# Mutating a minibinder against an archaeal SWIM-type domain-containing protein

Target, a SWIM-type domain-containing protein from Archaea: MKCIEEAALDAMDSREELKLLEEICDKAREKERLDGEEVERLREIFGERFDRAWRLVEEGRIKRYVFQPSGRIMWIAVGKEKEYLLLPEAAYCSCDDFYYRVVDGEAALCYHLIAQRLAEALGRFEEVYEGDEFYDDLMAEWRSQALEG

Starting minibinder, 69 residues: NEELLRQLRELWEKVKGMPAEFDRLRRQVVFMYDFVSERPNVNKEAVQLLINNLRGEYEILKARLEAAQ

Here is the predicted structure of the unmutated complex.
Amino acid sequence: MKCIEEAALDAMDSREELKLLEEICDKAREKERLDGEEVERLREIFGERFDRAWRLVEEGRIKRYVFQPSGRIMWIAVGKEKEYLLLPEAAYCSCDDFYYRVVDGEAALCYHLIAQRLAEALGRFEEVYEGDEFYDDLMAEWRSQALEG
Amino acid sequence: NEELLRQLRELWEKVKGMPAEFDRLRRQVVFMYDFVSERPNVNKEAVQLLINNLRGEYEILKARLEAAQ
């Protein structure tokens, strides 16, 4: 078996996608919108993934859970049959697109992660408030959904 | 970032020899190791949360494997 350092060397250089998305989102956050130039840039970088991501944002499928009183935040993308756990600051999504594209080095981001970044930057997400006492159960459920199949 | 990388190496050692049902988890551990290695200023709380979640997935998968025997 490869050591983890050797396995990590097999990862390819799609990390530039993340940096470019963050730069565009930072500008969009300041302006509180995406300009046509920024949309064109996102389509050049992400292609169809941008269109899919934007549809999620428009349909209100990106949710930010706020747990009280701790203030812990969890991001969720709502799919047709299950919910996907998003840990954007760790560039993680529990979806199959992440597994097949990101793990194979074809992309740095699945379209759910792109959607979350756009939703957060533009303030276009549904906020859901829950008590901290439900945190462990919800995390266990989202973890279990990630393993269904 | 050294502590986070240490935890990811520990998890890798647990999963690296596991059967195909663990392939997704192994690949996620490798990607997170690379992510942390390439970024000196990661959000340590977020990465720690992911590591904890990956450990939880490991325990579920291990229990499923043992139950199938």

The binder began with three helices against the target. Helix 1 met target Ile4 and Glu5. Helix 2 reached target Ala7, Ala8 and Arg15, along with the stretch from Ala90 to Asp104, which includes a loop bearing Tyr92. Helix 3 ran past target Leu87 and Tyr92 to the helix carrying Arg143 and Leu147.

All structures and binding effects described here were predicted by a model, and none was measured in a laboratory. Each round mutated the current lead, meaning the highest-ranked design up to that point.

## Round 1: F31R+D34R+L54M

Predicted binding was essentially unchanged by F31R+D34R+L54M, and the starting design stayed the current lead. Binder Phe31 had rested on target Val102 and Val103, whereas Arg31 hydrogen-bonded to the backbone of target Ala91 and touched Phe98 and Val102. Binder position 34 traded a salt bridge with target Arg15 for one with Asp13, plus backbone hydrogen bonds to Ala11 and Met12. Binder Met54 made no lasting contact. Gains and losses may have cancelled.

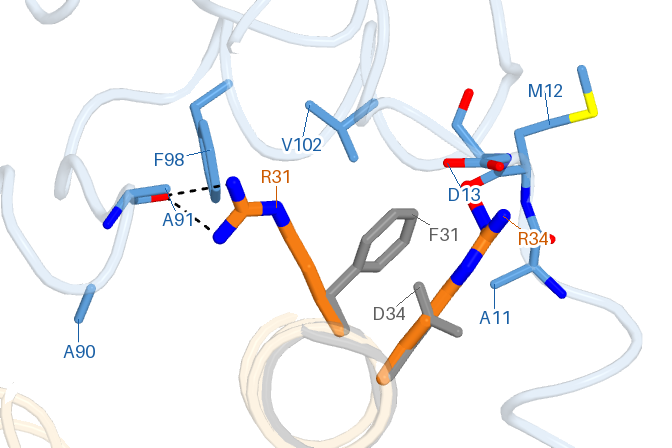
F31R+D34R near target Ala11, Asp13, Ala91 and Phe98, with old side chains gray, new ones orange and target residues blue. The close-ups each come from a single predicted structure, whose polar contacts are dashed; the text counts only contacts that most of the models share.

## Round 2: L54M

On its own, L54M ranked level with the current lead and was not kept. Neither leucine nor methionine at this helix 3 position engaged the target consistently, which probably explains the indifference.

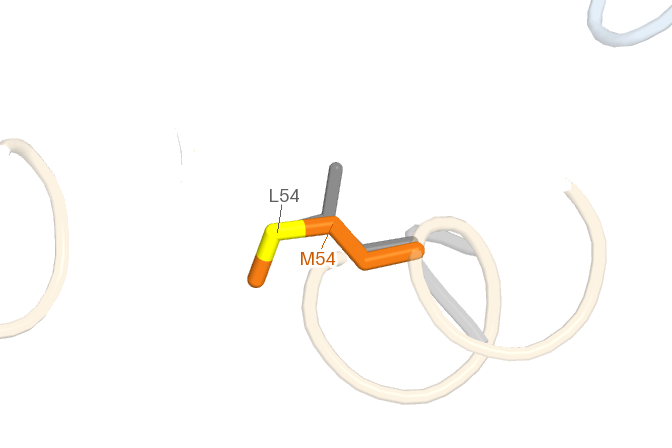
L54M, with no target residue near enough to draw.

## Round 3: N43D

N43D ranked lower and was dropped. Binder Asn43, in the loop before helix 3, had hydrogen-bonded to target Glu89. The variant could not be placed reliably, but aspartate lacks asparagine's donor group and would plausibly repel that glutamate.

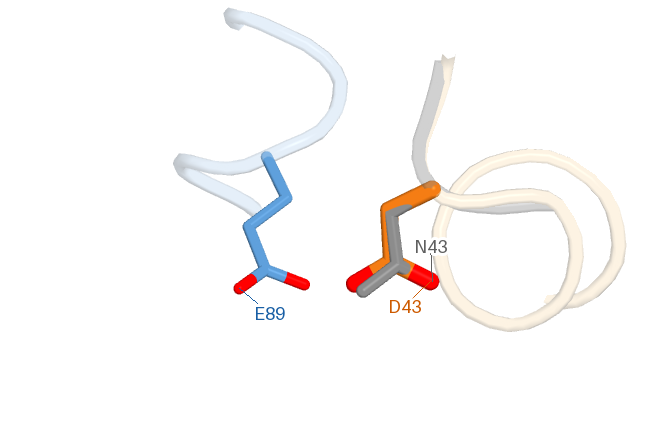
N43D beside target Glu89, with the variant laid onto the earlier design's pose.

## Round 4: R24W+F31V+F35W

The predicted effect of R24W+F31V+F35W was strongly negative. Binder Arg24 had paired with target Asp96 and bonded to the backbone of Ser94, Cys95 and Ala146. Binder Phe31 had covered target Val102 and Val103, and binder Phe35 target Ala90 and Ala91. No trustworthy pose emerged. Losing the arginine's charge and resizing two hydrophobic side chains of helix 2 could each have contributed.

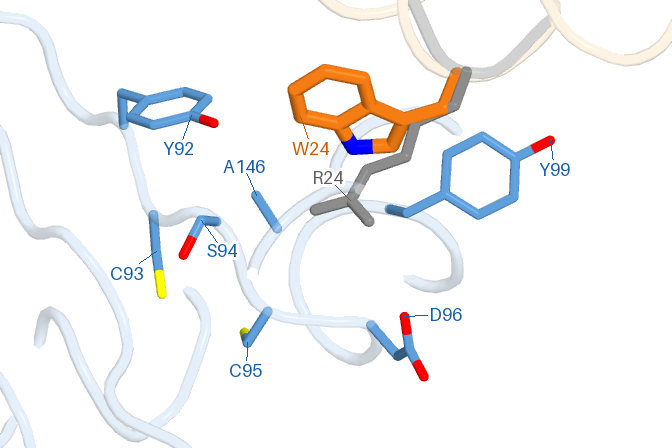
R24W overlaid on the earlier design's pose, near target Ser94, Cys95, Asp96 and Tyr99.

## Round 5: M32L

M32L reduced predicted binding. Binder Met32, on helix 2, had lain against target Ala90, and the leucine variant's placement was uncertain. Both residues are hydrophobic, so the shape of leucine may have been the difficulty.

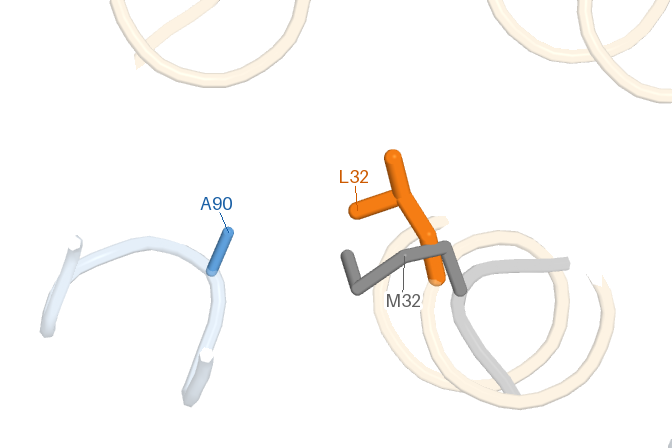
M32L next to target Ala90.

## Round 6: K16Y+Q28F+V29M

K16Y+Q28F+V29M was expected to hurt, leaving the starting design as the current lead. Binder Lys16 had touched target Met1, binder Gln28 had leaned on target Tyr92, and binder Val29 had only grazed target Ile4. The replacements added hydrophobic bulk, but without a dependable pose the cause remained unclear.

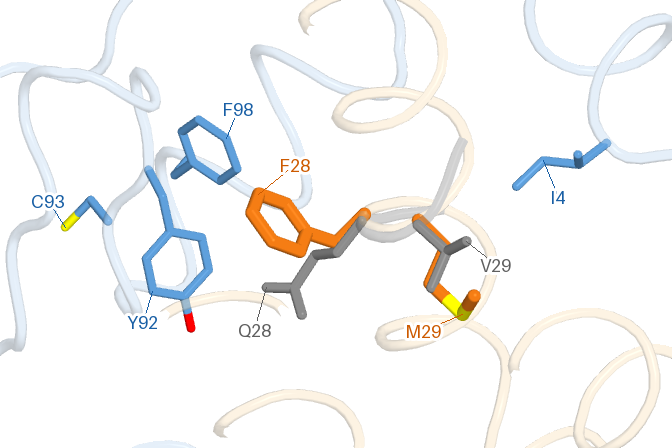
Q28F+V29M with target Ile4, Tyr92, Cys93 and Phe98.

## Round 7: Q28R+D34R+L50A

Q28R+D34R+L50A ranked higher and became the current lead. Binder Arg28 left target Tyr92 for Ser94 and Phe98 and hydrogen-bonded to the Cys93 backbone. Binder Arg34 gave up aspartate's bridge to target Arg15 and bonded to the backbone of Ala8, Ala11 and Met12, a role suited to arginine's long reach and multiple donors. Shrinking binder Leu50 to alanine released target Leu87 and Ala90 but retained Tyr92. This round alone could not apportion the credit.

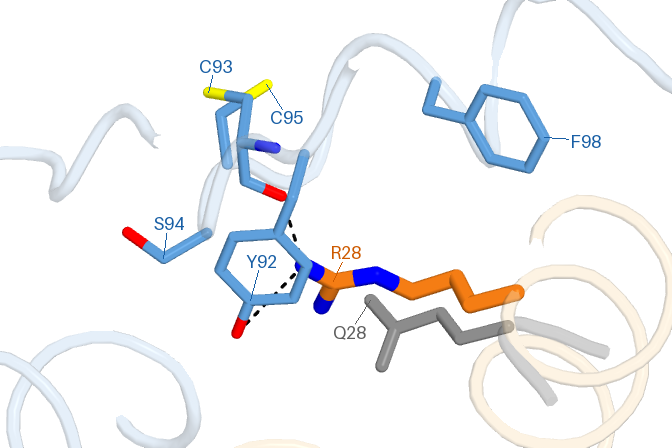
Q28R among target Tyr92, Cys93, Ser94 and Phe98.

## Round 8: R28F+N53P

With R28F+N53P, predicted binding was reduced, and the pair was discarded. The model found no convincing placement. Phenylalanine cannot reproduce binder Arg28's hydrogen bond to target Cys93, while proline would remove binder Asn53's bond to target Arg143 and might distort helix 3.

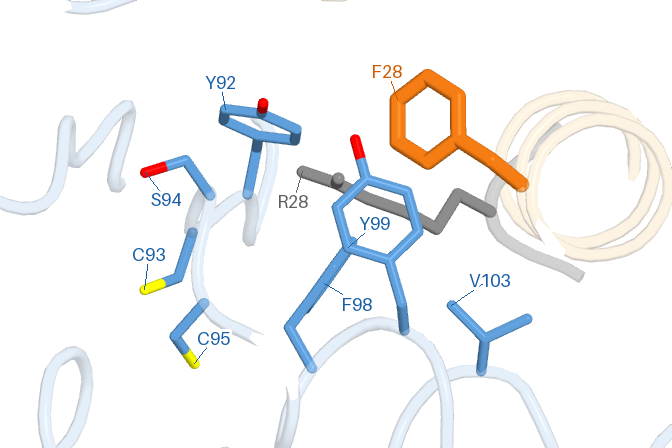
R28F near target Tyr92, Cys93, Phe98 and Tyr99.

## Round 9: R24I+M32F+Y33K

R24I+M32F+Y33K had a roughly neutral predicted effect and was not carried forward. Binder Ile24 kept target Tyr99 but lost arginine's polar links to Ser94 and Asp96. Binder Lys33 gave up tyrosine's hold on target Ile4, Glu5 and Ala8, and helix 1 lost contacts nearby. Binder Phe32 reached target Tyr92 as well as Ala90, perhaps compensating, though the contacts do not fully explain such tolerance.

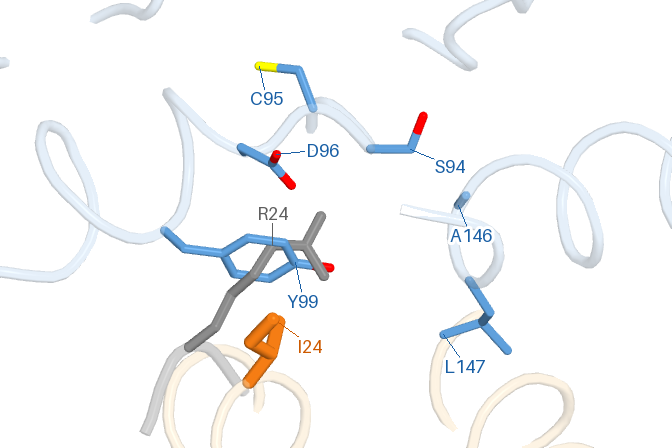
R24I with target Ser94, Asp96 and Tyr99.

## Round 10: R28Q

R28Q ranked far higher and became the current lead, with D34R and L50A retained. The restored binder Gln28 kept the backbone hydrogen bond to target Cys93 and the contact with Phe98, and lay against Tyr92 instead of Ser94. Binder Met32 also shifted from target Ala90 to Tyr92, and binder Phe35 reached target Leu18.

The smaller, neutral amide probably fitted this target loop better. By inference, round 7 had owed its gain to D34R, L50A or both.

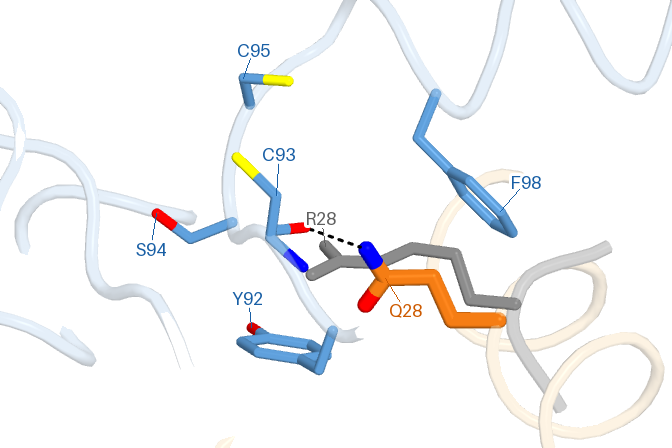
R28Q beside target Tyr92, Cys93, Ser94 and Phe98.

## Round 11: F35W+E38I+L49M

Predicted binding was sharply reduced by F35W+E38I+L49M. Binder Trp35 kept phenylalanine's partners and added a hydrogen bond to the backbone of target Glu89. Binder Ile38 still touched target Arg15 but could not form glutamate's salt bridge, and binder Met49 held target Met74 while losing Leu87. The bridge from binder Arg24 to target Asp96 also disappeared. Lost charge pairing may have outweighed the new bond, although no mutation was isolated.

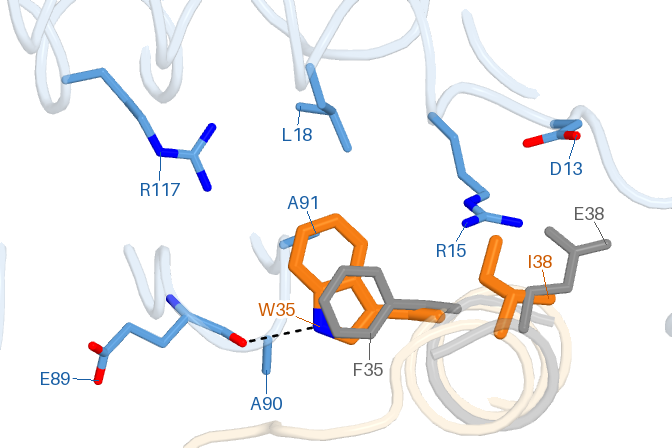
F35W+E38I near target Arg15, Leu18, Glu89 and Ala90.

## Round 12: K16W+R34D

K16W+R34D ranked lower than the current lead. On helix 1, binder Trp16 touched target Lys2 in addition to Met1. Binder Asp34 recovered the salt bridge with target Arg15 but surrendered arginine's packing against Ala8, Ala11 and Asp13 and its backbone bonds to Leu9 and Ala11. This was consistent with a preference for arginine there, though the tryptophan may have shared the blame.

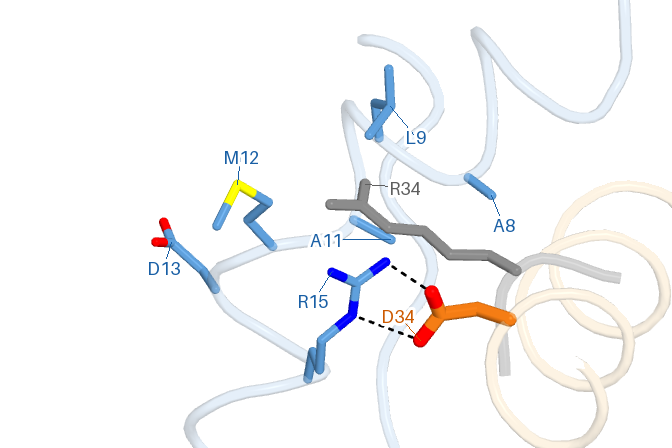
R34D with target Ala8, Leu9, Ala11, Asp13 and Arg15.

## Round 13: F35V+N53R+L54F

F35V+N53R+L54F was expected to hurt severely. In the current lead, binder Phe35 covered target Leu18 and Glu89 through Ala91, binder Asn53 hydrogen-bonded to target Tyr92 and Arg143, and binder Leu54 now touched that same tyrosine. The variant had no reliable pose. Valine may have underfilled its patch, while the larger residues could have crowded the tyrosine or, in arginine's case, repelled target Arg143.

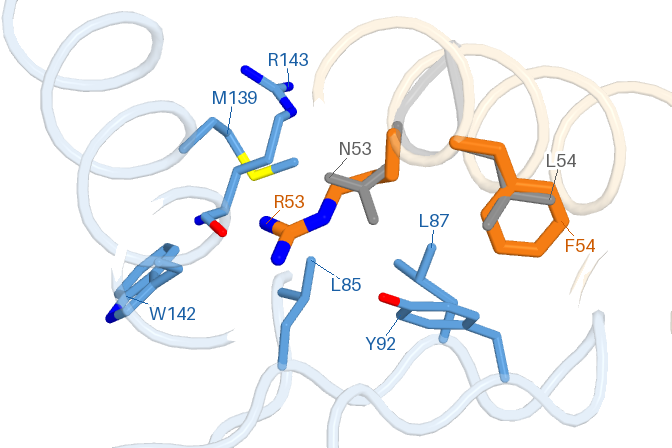
N53R+L54F superimposed on the earlier design's pose, near target Leu85, Tyr92, Met139 and Arg143.

## Round 14: Q28R+N53F

Q28R+N53F ranked far lower. Binder Arg28 added a backbone hydrogen bond to target Cys95, yet round 10 had already favored glutamine, a reminder that extra bonds need not help. Binder Phe53 lay against target Leu85, Met139 and Arg143 but lacked asparagine's hydrogen bonds. Target Tyr92 also lost binder Met32 and Glu57 as partners, suggesting a poorer fit around its ring.

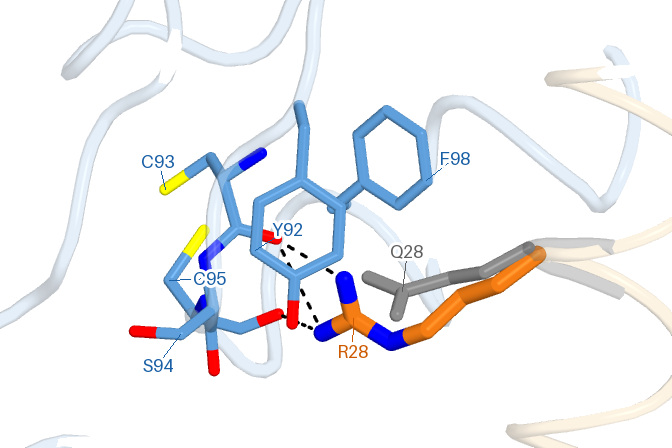
Q28R alongside target Tyr92, Cys93, Cys95 and Phe98.

## Round 15: N53S+I60V

N53S+I60V had a large negative predicted effect, so the round 10 design remained the current lead. Binder Ser53 still bonded to target Arg143 but merely touched Tyr92. Binder Val60 kept target Leu147 and lost Arg143. Elsewhere, binder Glu57 and Leu61 lost packing against that target helix, and binder Arg24 lost its salt bridge. The shorter side chains may have left helix 3 less well seated.

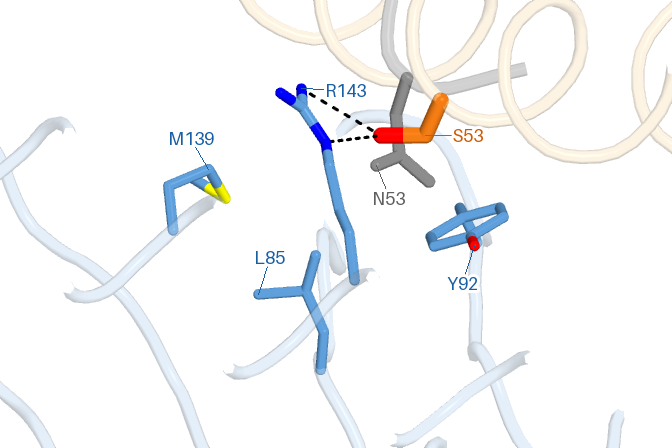
N53S among target Leu85, Tyr92, Met139 and Arg143.

## Round 16: F31R+L54M

F31R+L54M improved predicted binding, and both mutations were kept. Binder Phe31 had by now been resting on target Ser14, Ala91 and Phe98, and Arg31 replaced that packing with backbone hydrogen bonds to target Ala91 and Ala108. Binder Met54 touched target Tyr92, as leucine had, and binder Ala50 regained contact with that ring.

Both mutations had appeared in round 1 without a gain. That variant differed from this one only in having Leu50, suggesting that the smaller alanine mattered in this combination. Neither mutation was tested alone in this background.

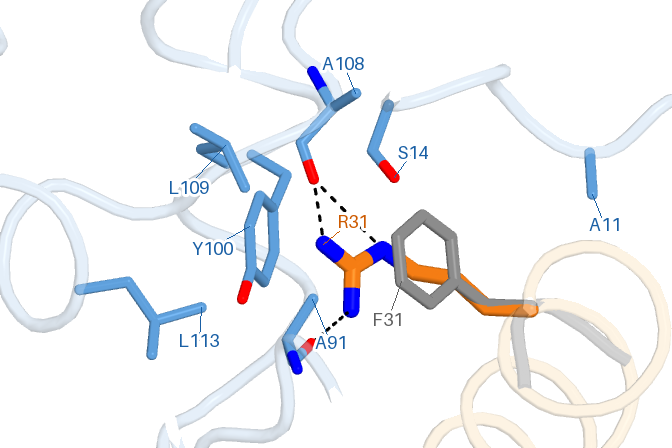
F31R near target Ser14, Ala91, Ala108 and Leu109.

## The resulting design

The best design overall carried F31R+D34R+L50A+L54M, ranked far higher than the start and had a confidently predicted interface.

Its sequence: NEELLRQLRELWEKVKGMPAEFDRLRRQVVRMYRFVSERPNVNKEAVQLAINNMRGEYEILKARLEAAQ

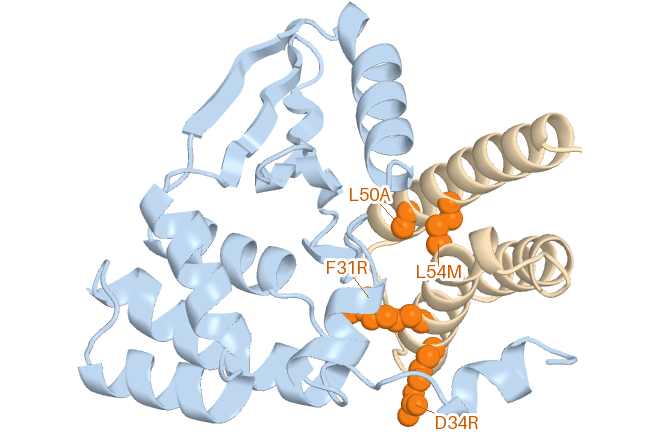
The whole final complex, with the target pale blue, the binder pale orange and side chains that differ from the start as orange spheres.

## What this target wants from a binder

The predictions favored polar side chains on helix 2 that hydrogen-bond to the backbone of target loops: glutamine at 28 for target Cys93, arginine at 34 for target Ala11, and arginine at 31 for target Ala91 and Ala108. The glutamine had the cleanest evidence, since the arginines gained only alongside other mutations. The highest-ranked designs also kept binder Phe35 over target Ala90 and Ala91, and salt bridges from binder Arg24 and Glu38 to target Asp96 and Arg15, respectively. Binder Arg24 and Tyr33 were nevertheless replaceable in one combination.

On helix 3, the predictions favored surrounding target Tyr92 with a small residue at 50, a hydrogen-bonding asparagine at 53 and methionine or leucine at 54, while binder Ile60 covered target Arg143 and Leu147.

Single mutations argued against arginine at binder position 28, leucine at 32 and aspartate at 43. With less certainty, because the mutations came in groups, the predictions also disfavored phenylalanine at 28, aromatic residues at 16, resizing binder Phe35 and every tested replacement of binder Asn53.